# Fitting a nanobody to a strand-and-loop site on ammonia monooxygenase

Exposed strands and loops present greasy side chains that favor burial, mixed with polar groups that give up water readily only if offered another partner. A binder must satisfy both with one shape. Here a nanobody meets this problem on a bacterial sequence designated ammonia monooxygenase, possibly a single domain. Every structure and binding outcome below is computed rather than measured.

Target: MQENNESPSVIEDGAWLSFACPHCHVWVTVHRPEVNCGIFRHGVFRETGQPVPPHASQPDCEQWHATDQIWGCGKPFRLSRGAGGVDDGFRVDICDYI

Starting nanobody: QVQLQESGGGLVQAGGSLRLSCAASGGTFSLNNMAWFRQAPGKAREFAAGINIIIDKTDYEDSVKGRFTISRDNAKNTMYLQMNSLKPEDTAVYYCAAVEFSFGFFLEREPAYRYWGKGTQVTVSS

Predicted complex (target, then binder):
Amino acid sequence: MQENNESPSVIEDGAWLSFACPHCHVWVTVHRPEVNCGIFRHGVFRETGQPVPPHASQPDCEQWHATDQIWGCGKPFRLSRGAGGVDDGFRVDICDYI
Amino acid sequence: QVQLQESGGGLVQAGGSLRLSCAASGGTFSLNNMAWFRQAPGKAREFAAGINIIIDKTDYEDSVKGRFTISRDNAKNTMYLQMNSLKPEDTAVYYCAAVEFSFGFFLEREPAYRYWGKGTQVTVSS
């Protein structure tokens, strides 16, 4: 009955989703129409502002982070809608490098 | 947690200038987007100017373009808004806003910002 594993709340405001990264707790904002497969790497490249590709390999993400090429921790998370669809809102979870 | 402190507001005659400052402290200083929003009496808060610090891209509300200039001093973790040729309709409380990380560029989108200052009053008299 208690809400165990307090999933970080995903705040939905119009087309925008905001939440704390489940790995490093930095606040993240995403435009919902751009949530395709829901898989993300927590990073944008410092030189271009472009997101790390959602399926980038673990070795690449770790190297980019270690060499300061990206903003963000480089680790993977997944945004998904709850089983009840719109009424359940979104949740964010740690996922594998898929 | 990141804390934002605005300063530089006040009373100025139309045609005058003010420079607002927003100092960021208290957390990591890896802020992705910063912006100024303003709220005139009886109106909704609206975007005035913003900056993406990764690529130094700026954006402005049409009514302030050419009069306002946003900038940042990376060494001081401080954002500035230079306001020139001020008009009575610029009278508002000006809020500094910031967020650590964003996948998209939405400088004008109020819900995208995590951290907010308390605001500083700017009053422009005729």

Numbering is sequential along each chain, not by an antibody scheme. All changes are in the nanobody's binding loops, CDR1 to CDR3. The starting sequence, which has no reliably modelled pose, is the first working design.

## Phenylalanine 101 to proline

Proline at this CDR3 position has an unfavorable effect on predicted binding and is not kept. It removes an aromatic ring and a backbone hydrogen-bond donor, but neither design docks reliably enough to show which matters.

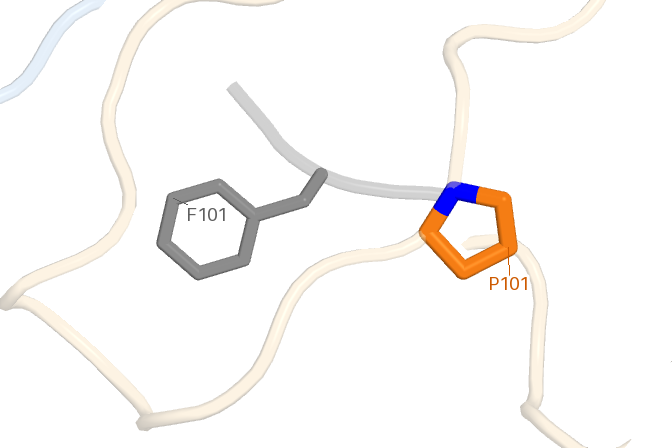
Phenylalanine 101 to proline, with the old binder laid onto the new pose, the old side chain gray and the new one orange; target residues, blue in close-ups, are too distant to appear. The close-ups each come from a single predicted structure, whose polar contacts are dashed; the text goes by what most predictions agree on, which may be fewer bonds.

## Serine 30 to tyrosine and isoleucine 55 to histidine

Predicted binding under these CDR1 and CDR2 changes is about the same. Adding two polar rings leaves the pose unsettled, and the working design stands.

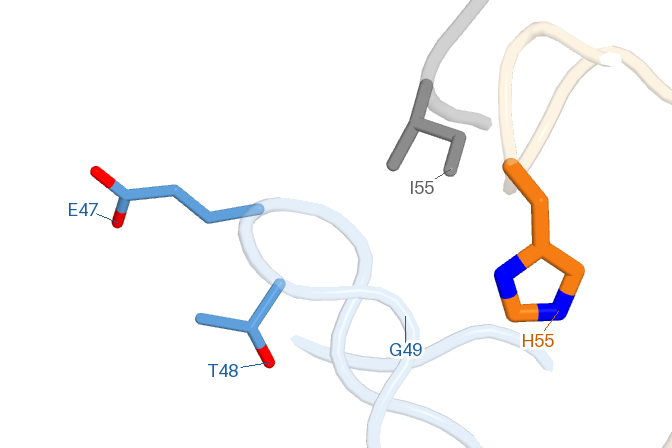
Isoleucine 55 to histidine, with target Glu47, Thr48 and Gly49.

## Serine 30 to arginine, phenylalanine 101 to leucine and phenylalanine 103 to glycine

Checked computationally, this trio looks like a downgrade and is dropped. CDR3 loses two rings while CDR1 gains a charge, and there are no dependable contacts to apportion the blame.

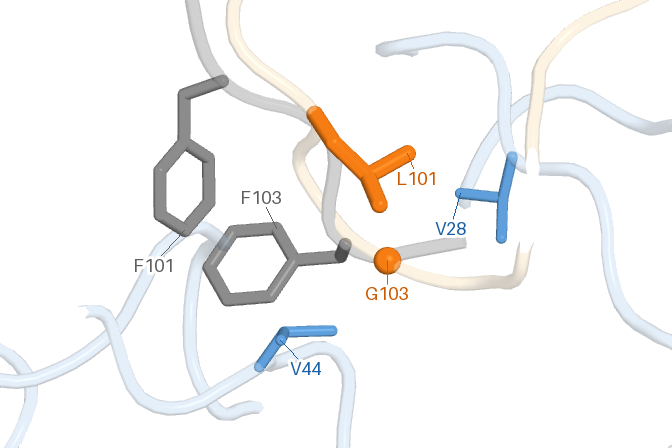
Phenylalanine 101 to leucine and phenylalanine 103 to glycine, with the old binder laid onto the new pose, and target Val28 and Val44.

## Serine 30 to asparagine and serine 102 to lysine

The binder bearing this pair is predicted to underperform the working design, which stays. A long cation replaces a small hydroxyl side chain in CDR3, but the pose remains too uncertain to explain the loss.

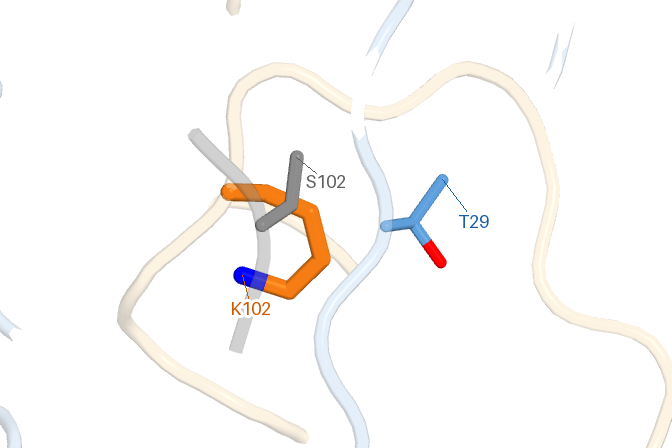
Serine 102 to lysine, with target Thr29.

## Isoleucine 55 to serine, glutamate 100 to tyrosine and arginine 114 to asparagine

Set against the working design, this variant is inferior in predicted binding and is discarded. It removes a greasy CDR2 side chain and two CDR3 charges, with no credible pose to separate their effects.

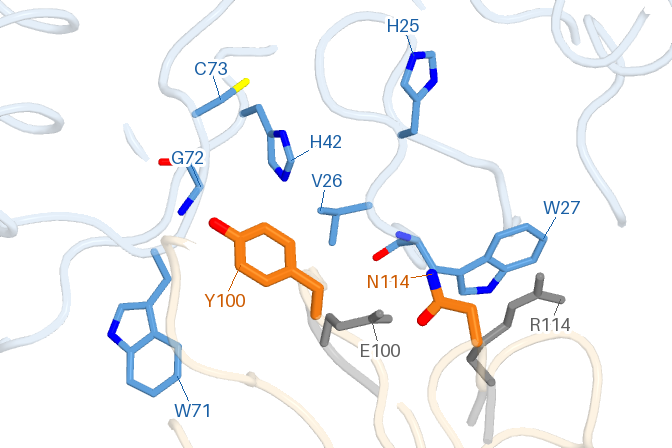
Glutamate 100 to tyrosine and arginine 114 to asparagine, with target residues including Val26, Trp27, His42 and Trp71.

## Serine 30 to asparagine

The computed verdict on Asn30 alone is that it is inconsequential. Docking is still unresolved and the change is not adopted, but the result suggests that Lys102 was the liability in the earlier pair.

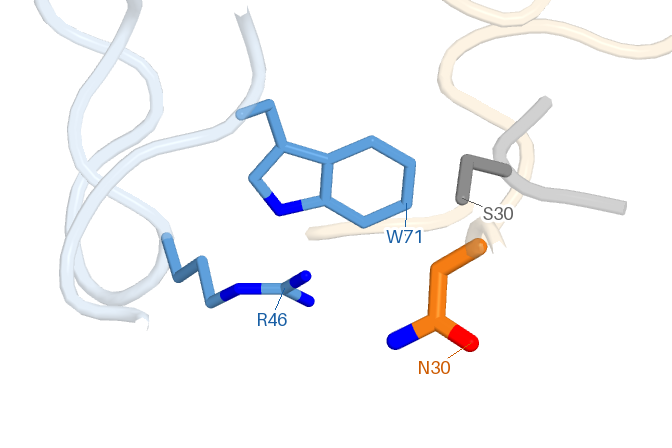
Serine 30 to asparagine, with target Arg46 and Trp71.

## Valine 99 to leucine and serine 102 to asparagine

The predicted effect of these CDR3 changes is unfavorable, and neither is retained. Both enlarge a side chain, so crowding is conceivable, though no trustworthy pose shows it.

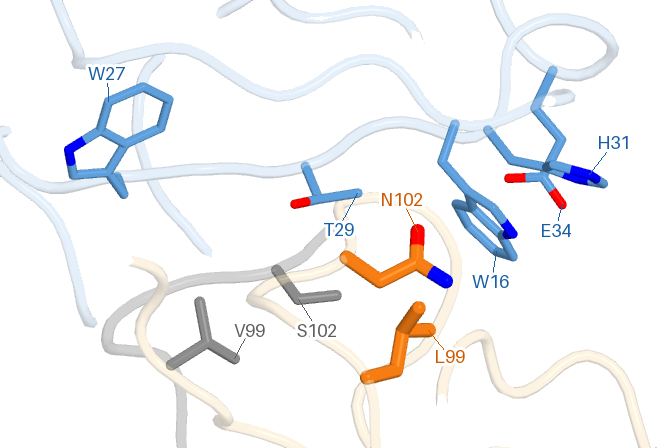
Valine 99 to leucine and serine 102 to asparagine, with target Trp16, Trp27, Thr29, His31 and Glu34.

## Serine 30 to aspartate and phenylalanine 103 to tyrosine

Predicted binding with Asp30 and Tyr103 is improved, and this variant becomes the working design. A defined pose now emerges, with Asp30 against target Trp71. Tyr103 nestles among target Val28, Phe40, Pro51 and Phe77, pairs its backbone with Thr29, and hydrogen-bonds to the backbone of Arg41. Tyrosine plausibly suits a greasy pocket with a polar backbone group to satisfy, although the two changes share the credit.

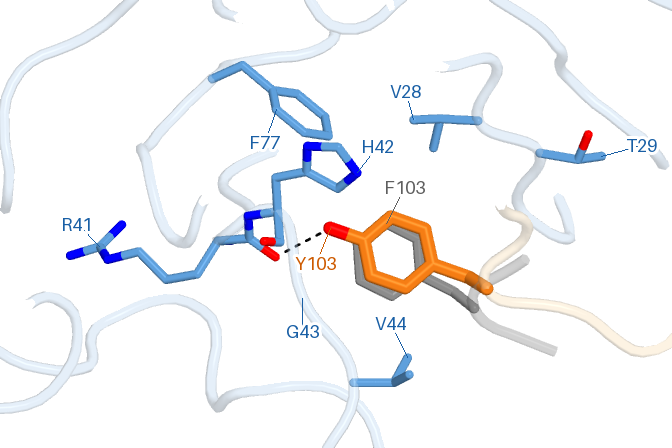
Phenylalanine 103 to tyrosine, with target residues including Val28, Thr29, Arg41 and Phe77.

## Serine 102 to asparagine and arginine 114 to glycine

In the model, this CDR3 pair is a large downgrade and is rejected. Ser102 only grazed target Thr29, while Arg114 lay against target Trp27; afterward no reliable pose remains. Glycine cannot cover a tryptophan ring as arginine can, but Asn102, now in a second losing variant, is also suspect.

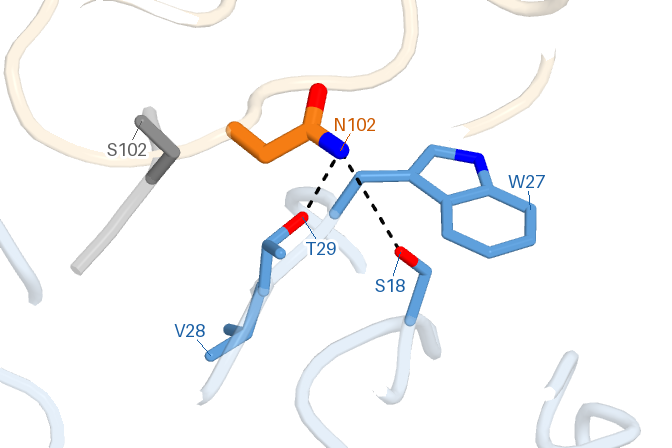
Serine 102 to asparagine, with target Ser18, Trp27, Val28 and Thr29.

## Alanine 112 to lysine

The binder bearing Lys112 in CDR3 is predicted to underperform, so alanine stays. Ala112 had no persistent target contact, yet the variant loses its defined pose. The contacts do not explain why.

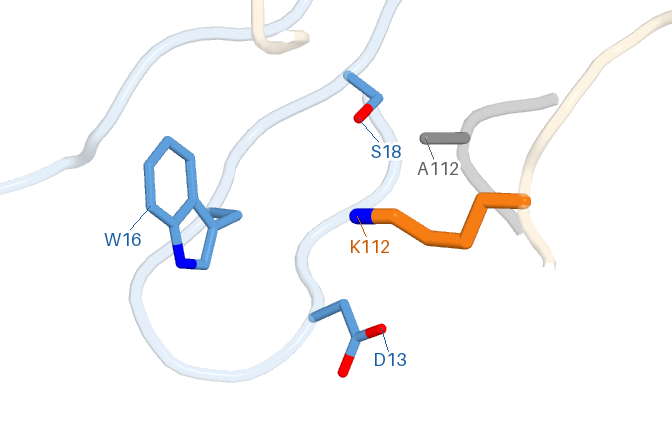
Alanine 112 to lysine, with the variant laid onto the earlier design's pose, and target Asp13, Trp16 and Ser18.

## Isoleucine 55 to glutamine and tyrosine 103 to tryptophan

Compared with the working design, this variant has inferior predicted binding and is set aside. Ile55 rested on target Thr48 and Tyr103 filled its pocket; now the pose is uncertain. Tryptophan is bulkier and lacks the hydroxyl, so it may fit poorly, though glutamine could contribute too.

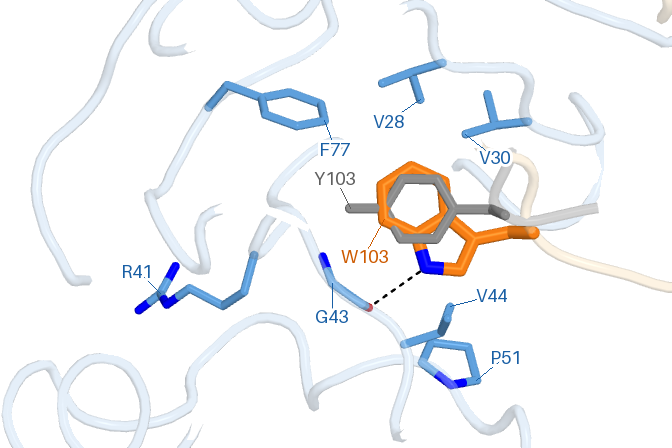
Tyrosine 103 to tryptophan, with target residues including Val28, Arg41, Pro51 and Phe77.

## Phenylalanine 101 to arginine and phenylalanine 106 to serine

The modelled verdict on these CDR3 changes is detrimental, and both phenylalanines remain. Phe101 sat among target Val28, His42, Gly43, Val44 and Trp71, and Phe106 touched target Trp16. The variant has no dependable pose, perhaps because charged and polar replacements suit these largely nonpolar surfaces badly.

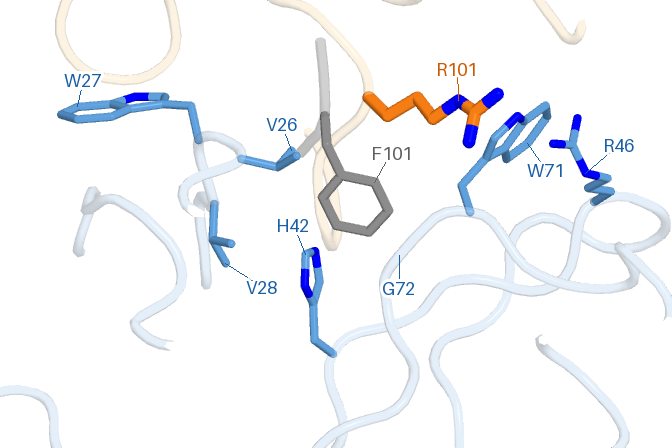
Phenylalanine 101 to arginine, with target residues including Val28, His42, Arg46 and Trp71.

## Proline 111 to leucine

Leu111 in CDR3 is about neutral for predicted binding and is not carried forward. Proline had no lasting contact, whereas leucine reaches target Asp13. A hydrocarbon touching an acidic residue probably earns little.

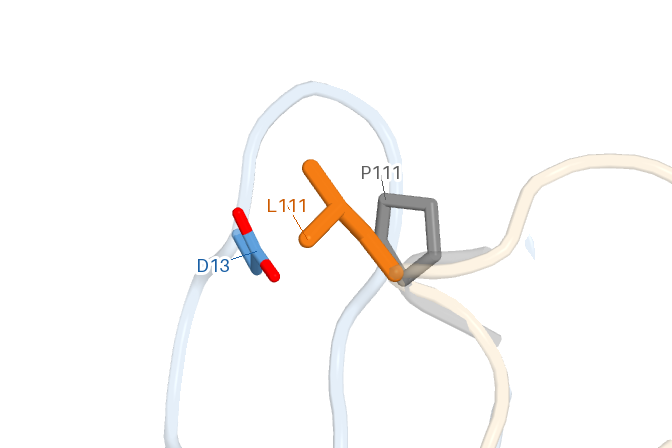
Proline 111 to leucine, with the old binder laid onto the new pose, and target Asp13.

## Glutamate 100 to glutamine and glycine 104 to aspartate

Binding under these CDR3 changes is predicted to improve, and both enter the working design. Gln100 keeps glutamate's contact with target Val26 and adds a hydrogen bond to the Trp27 backbone, plausibly because an amide can donate where a carboxylate cannot. Asp104 meets target Trp16, where glycine made no steady contact, and binder Ser102 gains a hydrogen bond to the target's Thr29 backbone. Neither change is tested alone.

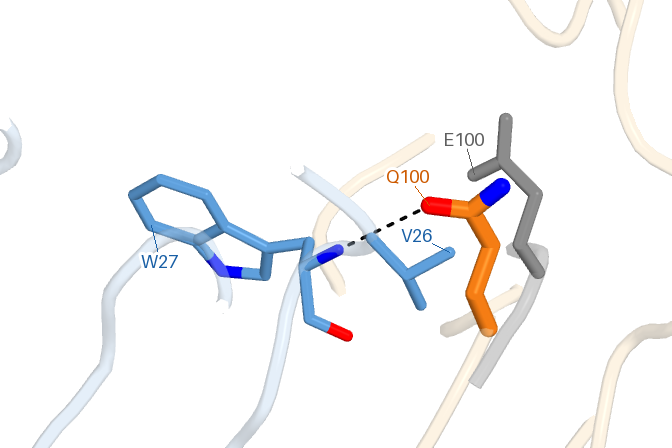
Glutamate 100 to glutamine, with target Val26 and Trp27.

## Phenylalanine 101 to isoleucine and tyrosine 115 to histidine

By computation, this CDR3 pair is a severe downgrade and is abandoned, with no reliable pose left. Besides burying its ring, Phe101 paired its backbone with target Trp27 and Thr29, while Tyr115 merely brushed Trp27. Losing the flat ring at 101 is the likelier cause, though this is not isolated.

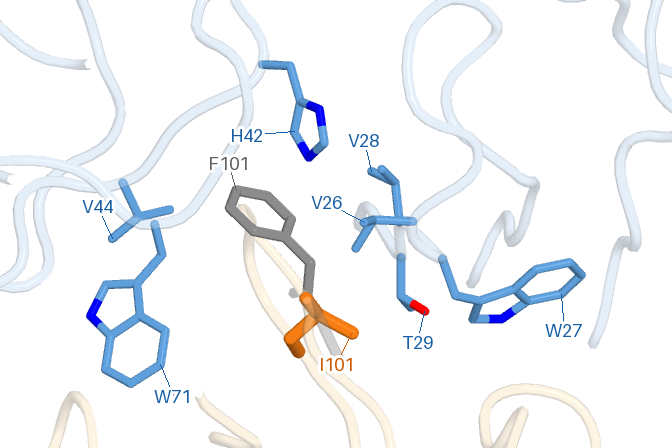
Phenylalanine 101 to isoleucine, with target residues including Trp27, Val28, Thr29, His42 and Trp71.

## Tyrosine 103 to isoleucine

The binder bearing Ile103 is predicted to fall far short of the working design, so tyrosine stays. Tyr103 contacted target Val28, Val30, Phe40, Val44, Pro51 and Phe77 and bonded to the Thr29 and Arg41 backbones; with isoleucine, docking becomes uncertain. Hydrophobicity alone seems insufficient, since isoleucine has neither the ring's reach nor its hydroxyl.

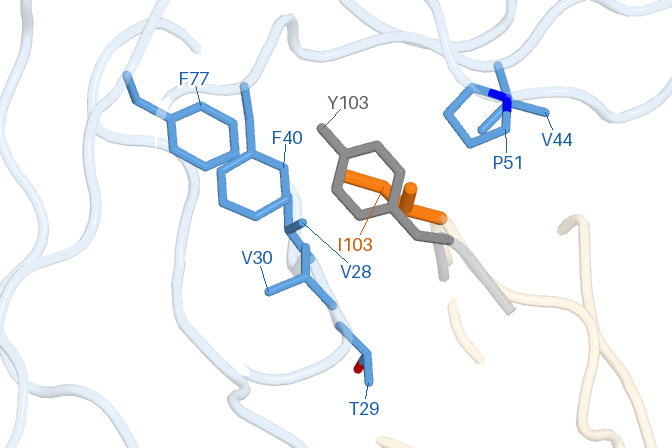
Tyrosine 103 to isoleucine, with target residues including Val28, Val30, Phe40 and Phe77.

## Aspartate 30 to arginine

Set against the working design, the Arg30 variant is superior in predicted binding and replaces it. In CDR1, Asp30 formed a salt bridge with target Arg46. Arginine instead bridges to target Asp68 and keeps the Trp71 contact, despite lying near the like charge of Arg46. The backbone of binder Gln100 gains a hydrogen bond to target Trp71, while binder Phe105 leaves target Gly49. The new bonds may outweigh the repulsion.

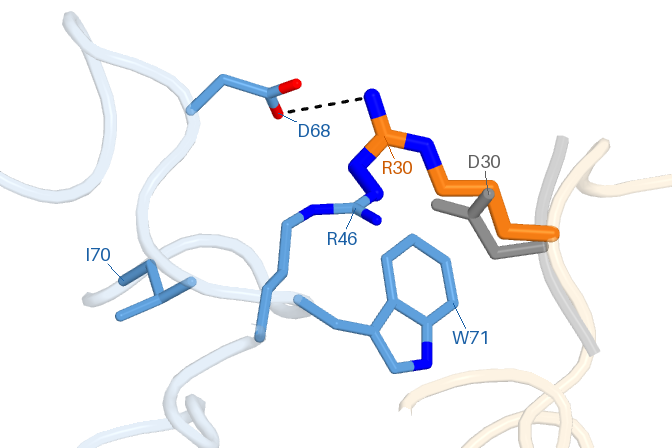
Aspartate 30 to arginine, with target Arg46, Asp68, Ile70 and Trp71.

## Phenylalanine 106 to leucine and proline 111 to leucine

The computed verdict on these CDR3 leucines is strongly detrimental, and the pair is dropped. Phe106 and Pro111 both lay on target Trp16; Leu106 finds no stable contact and Leu111 touches Asp13 instead. Binder Ala112 also leaves Trp16, Gln100 loses packing on target Trp27, and Ser102 loses its bond to target Thr29.

Binder Tyr103 regains backbone pairing with Thr29 and Phe105 returns to Gly49, apparently without compensating. Leu111 was tolerated earlier, so uncovering Trp16 at several points together may be the problem.

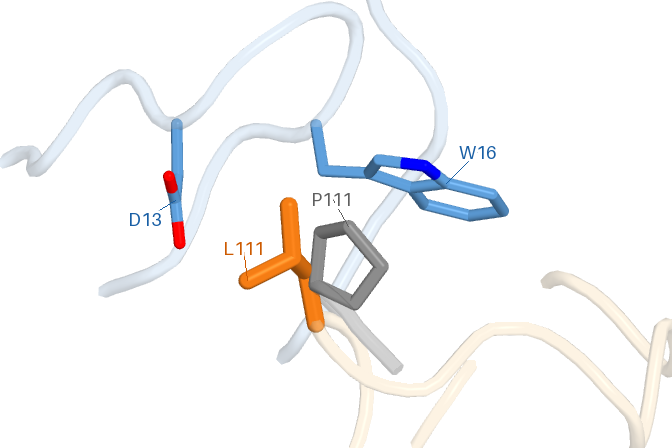
Proline 111 to leucine, with target Asp13 and Trp16.

## Phenylalanine 106 to leucine, arginine 109 to serine and alanine 112 to lysine

The predicted effect of this CDR3 trio is favorable, and all three changes are kept. Each position still contacts target Trp16. Leu106 also reaches target His31, and the Lys112 backbone hydrogen-bonds to target Thr29. Binder Phe105 regains target Gly49, and Pro111 adds target Asp13.

Lys112 failed alone and Leu106 failed alongside Leu111, so their value appears to depend on their neighbors. Removing Arg109 might ease the addition of a nearby cation, but no variant tests this.

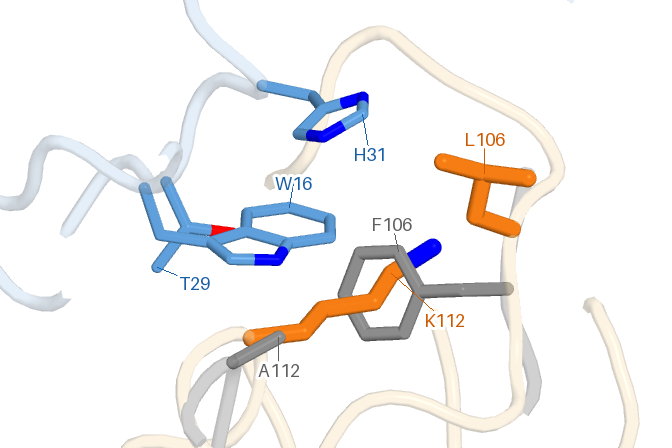
Phenylalanine 106 to leucine and alanine 112 to lysine, with target Trp16, Thr29 and His31.

## What the target asks of a binder

This last variant is the best overall. It is predicted to bind far better than the start, with moderate confidence in the modelled interface.

Final nanobody: QVQLQESGGGLVQAGGSLRLSCAASGGTFRLNNMAWFRQAPGKAREFAAGINIIIDKTDYEDSVKGRFTISRDNAKNTMYLQMNSLKPEDTAVYYCAAVQFSYDFLLESEPKYRYWGKGTQVTVSS

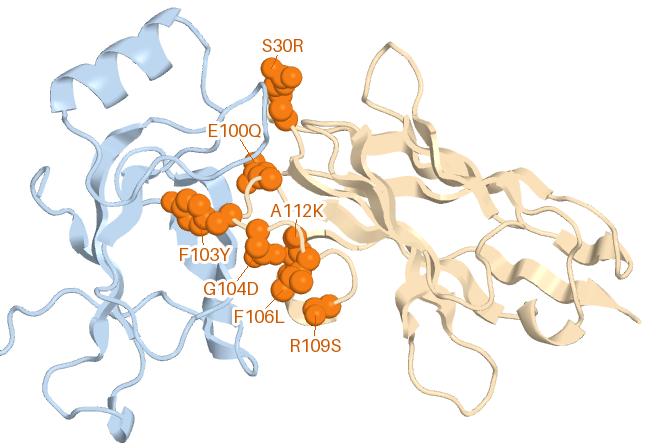
The final complex, with the target pale blue, the binder pale orange and side chains that differ from the start as orange spheres.

The predictions favor a CDR3 that lies along the target's Trp27 to Thr29 strand, combining backbone hydrogen bonds with two buried rings. These are Phe101, against target Val28, His42, Val44 and Trp71, and Tyr103, in the pocket by target Phe40 and Phe77, bonded to the Arg41 backbone. Neutral polar Gln100 and small Ser102 add bonds to the same strand.

Around this core, the models favor covering both exposed tryptophans: target Trp16 with binder positions 104, 106, 109, 111 and 112, and target Trp27 with Gln100 and Arg114. Binder Ile54 and Ile55 supply nonpolar contacts to the target's loops. At position 30, arginine against target Trp71 is preferred to aspartate, although its Asp68 salt bridge is absent from the final model.

The predictions discourage replacing Phe101 or Tyr103, enlarging Ser102, shortening Arg114 and uncovering Trp16, with the caution that much of this evidence comes from combined changes.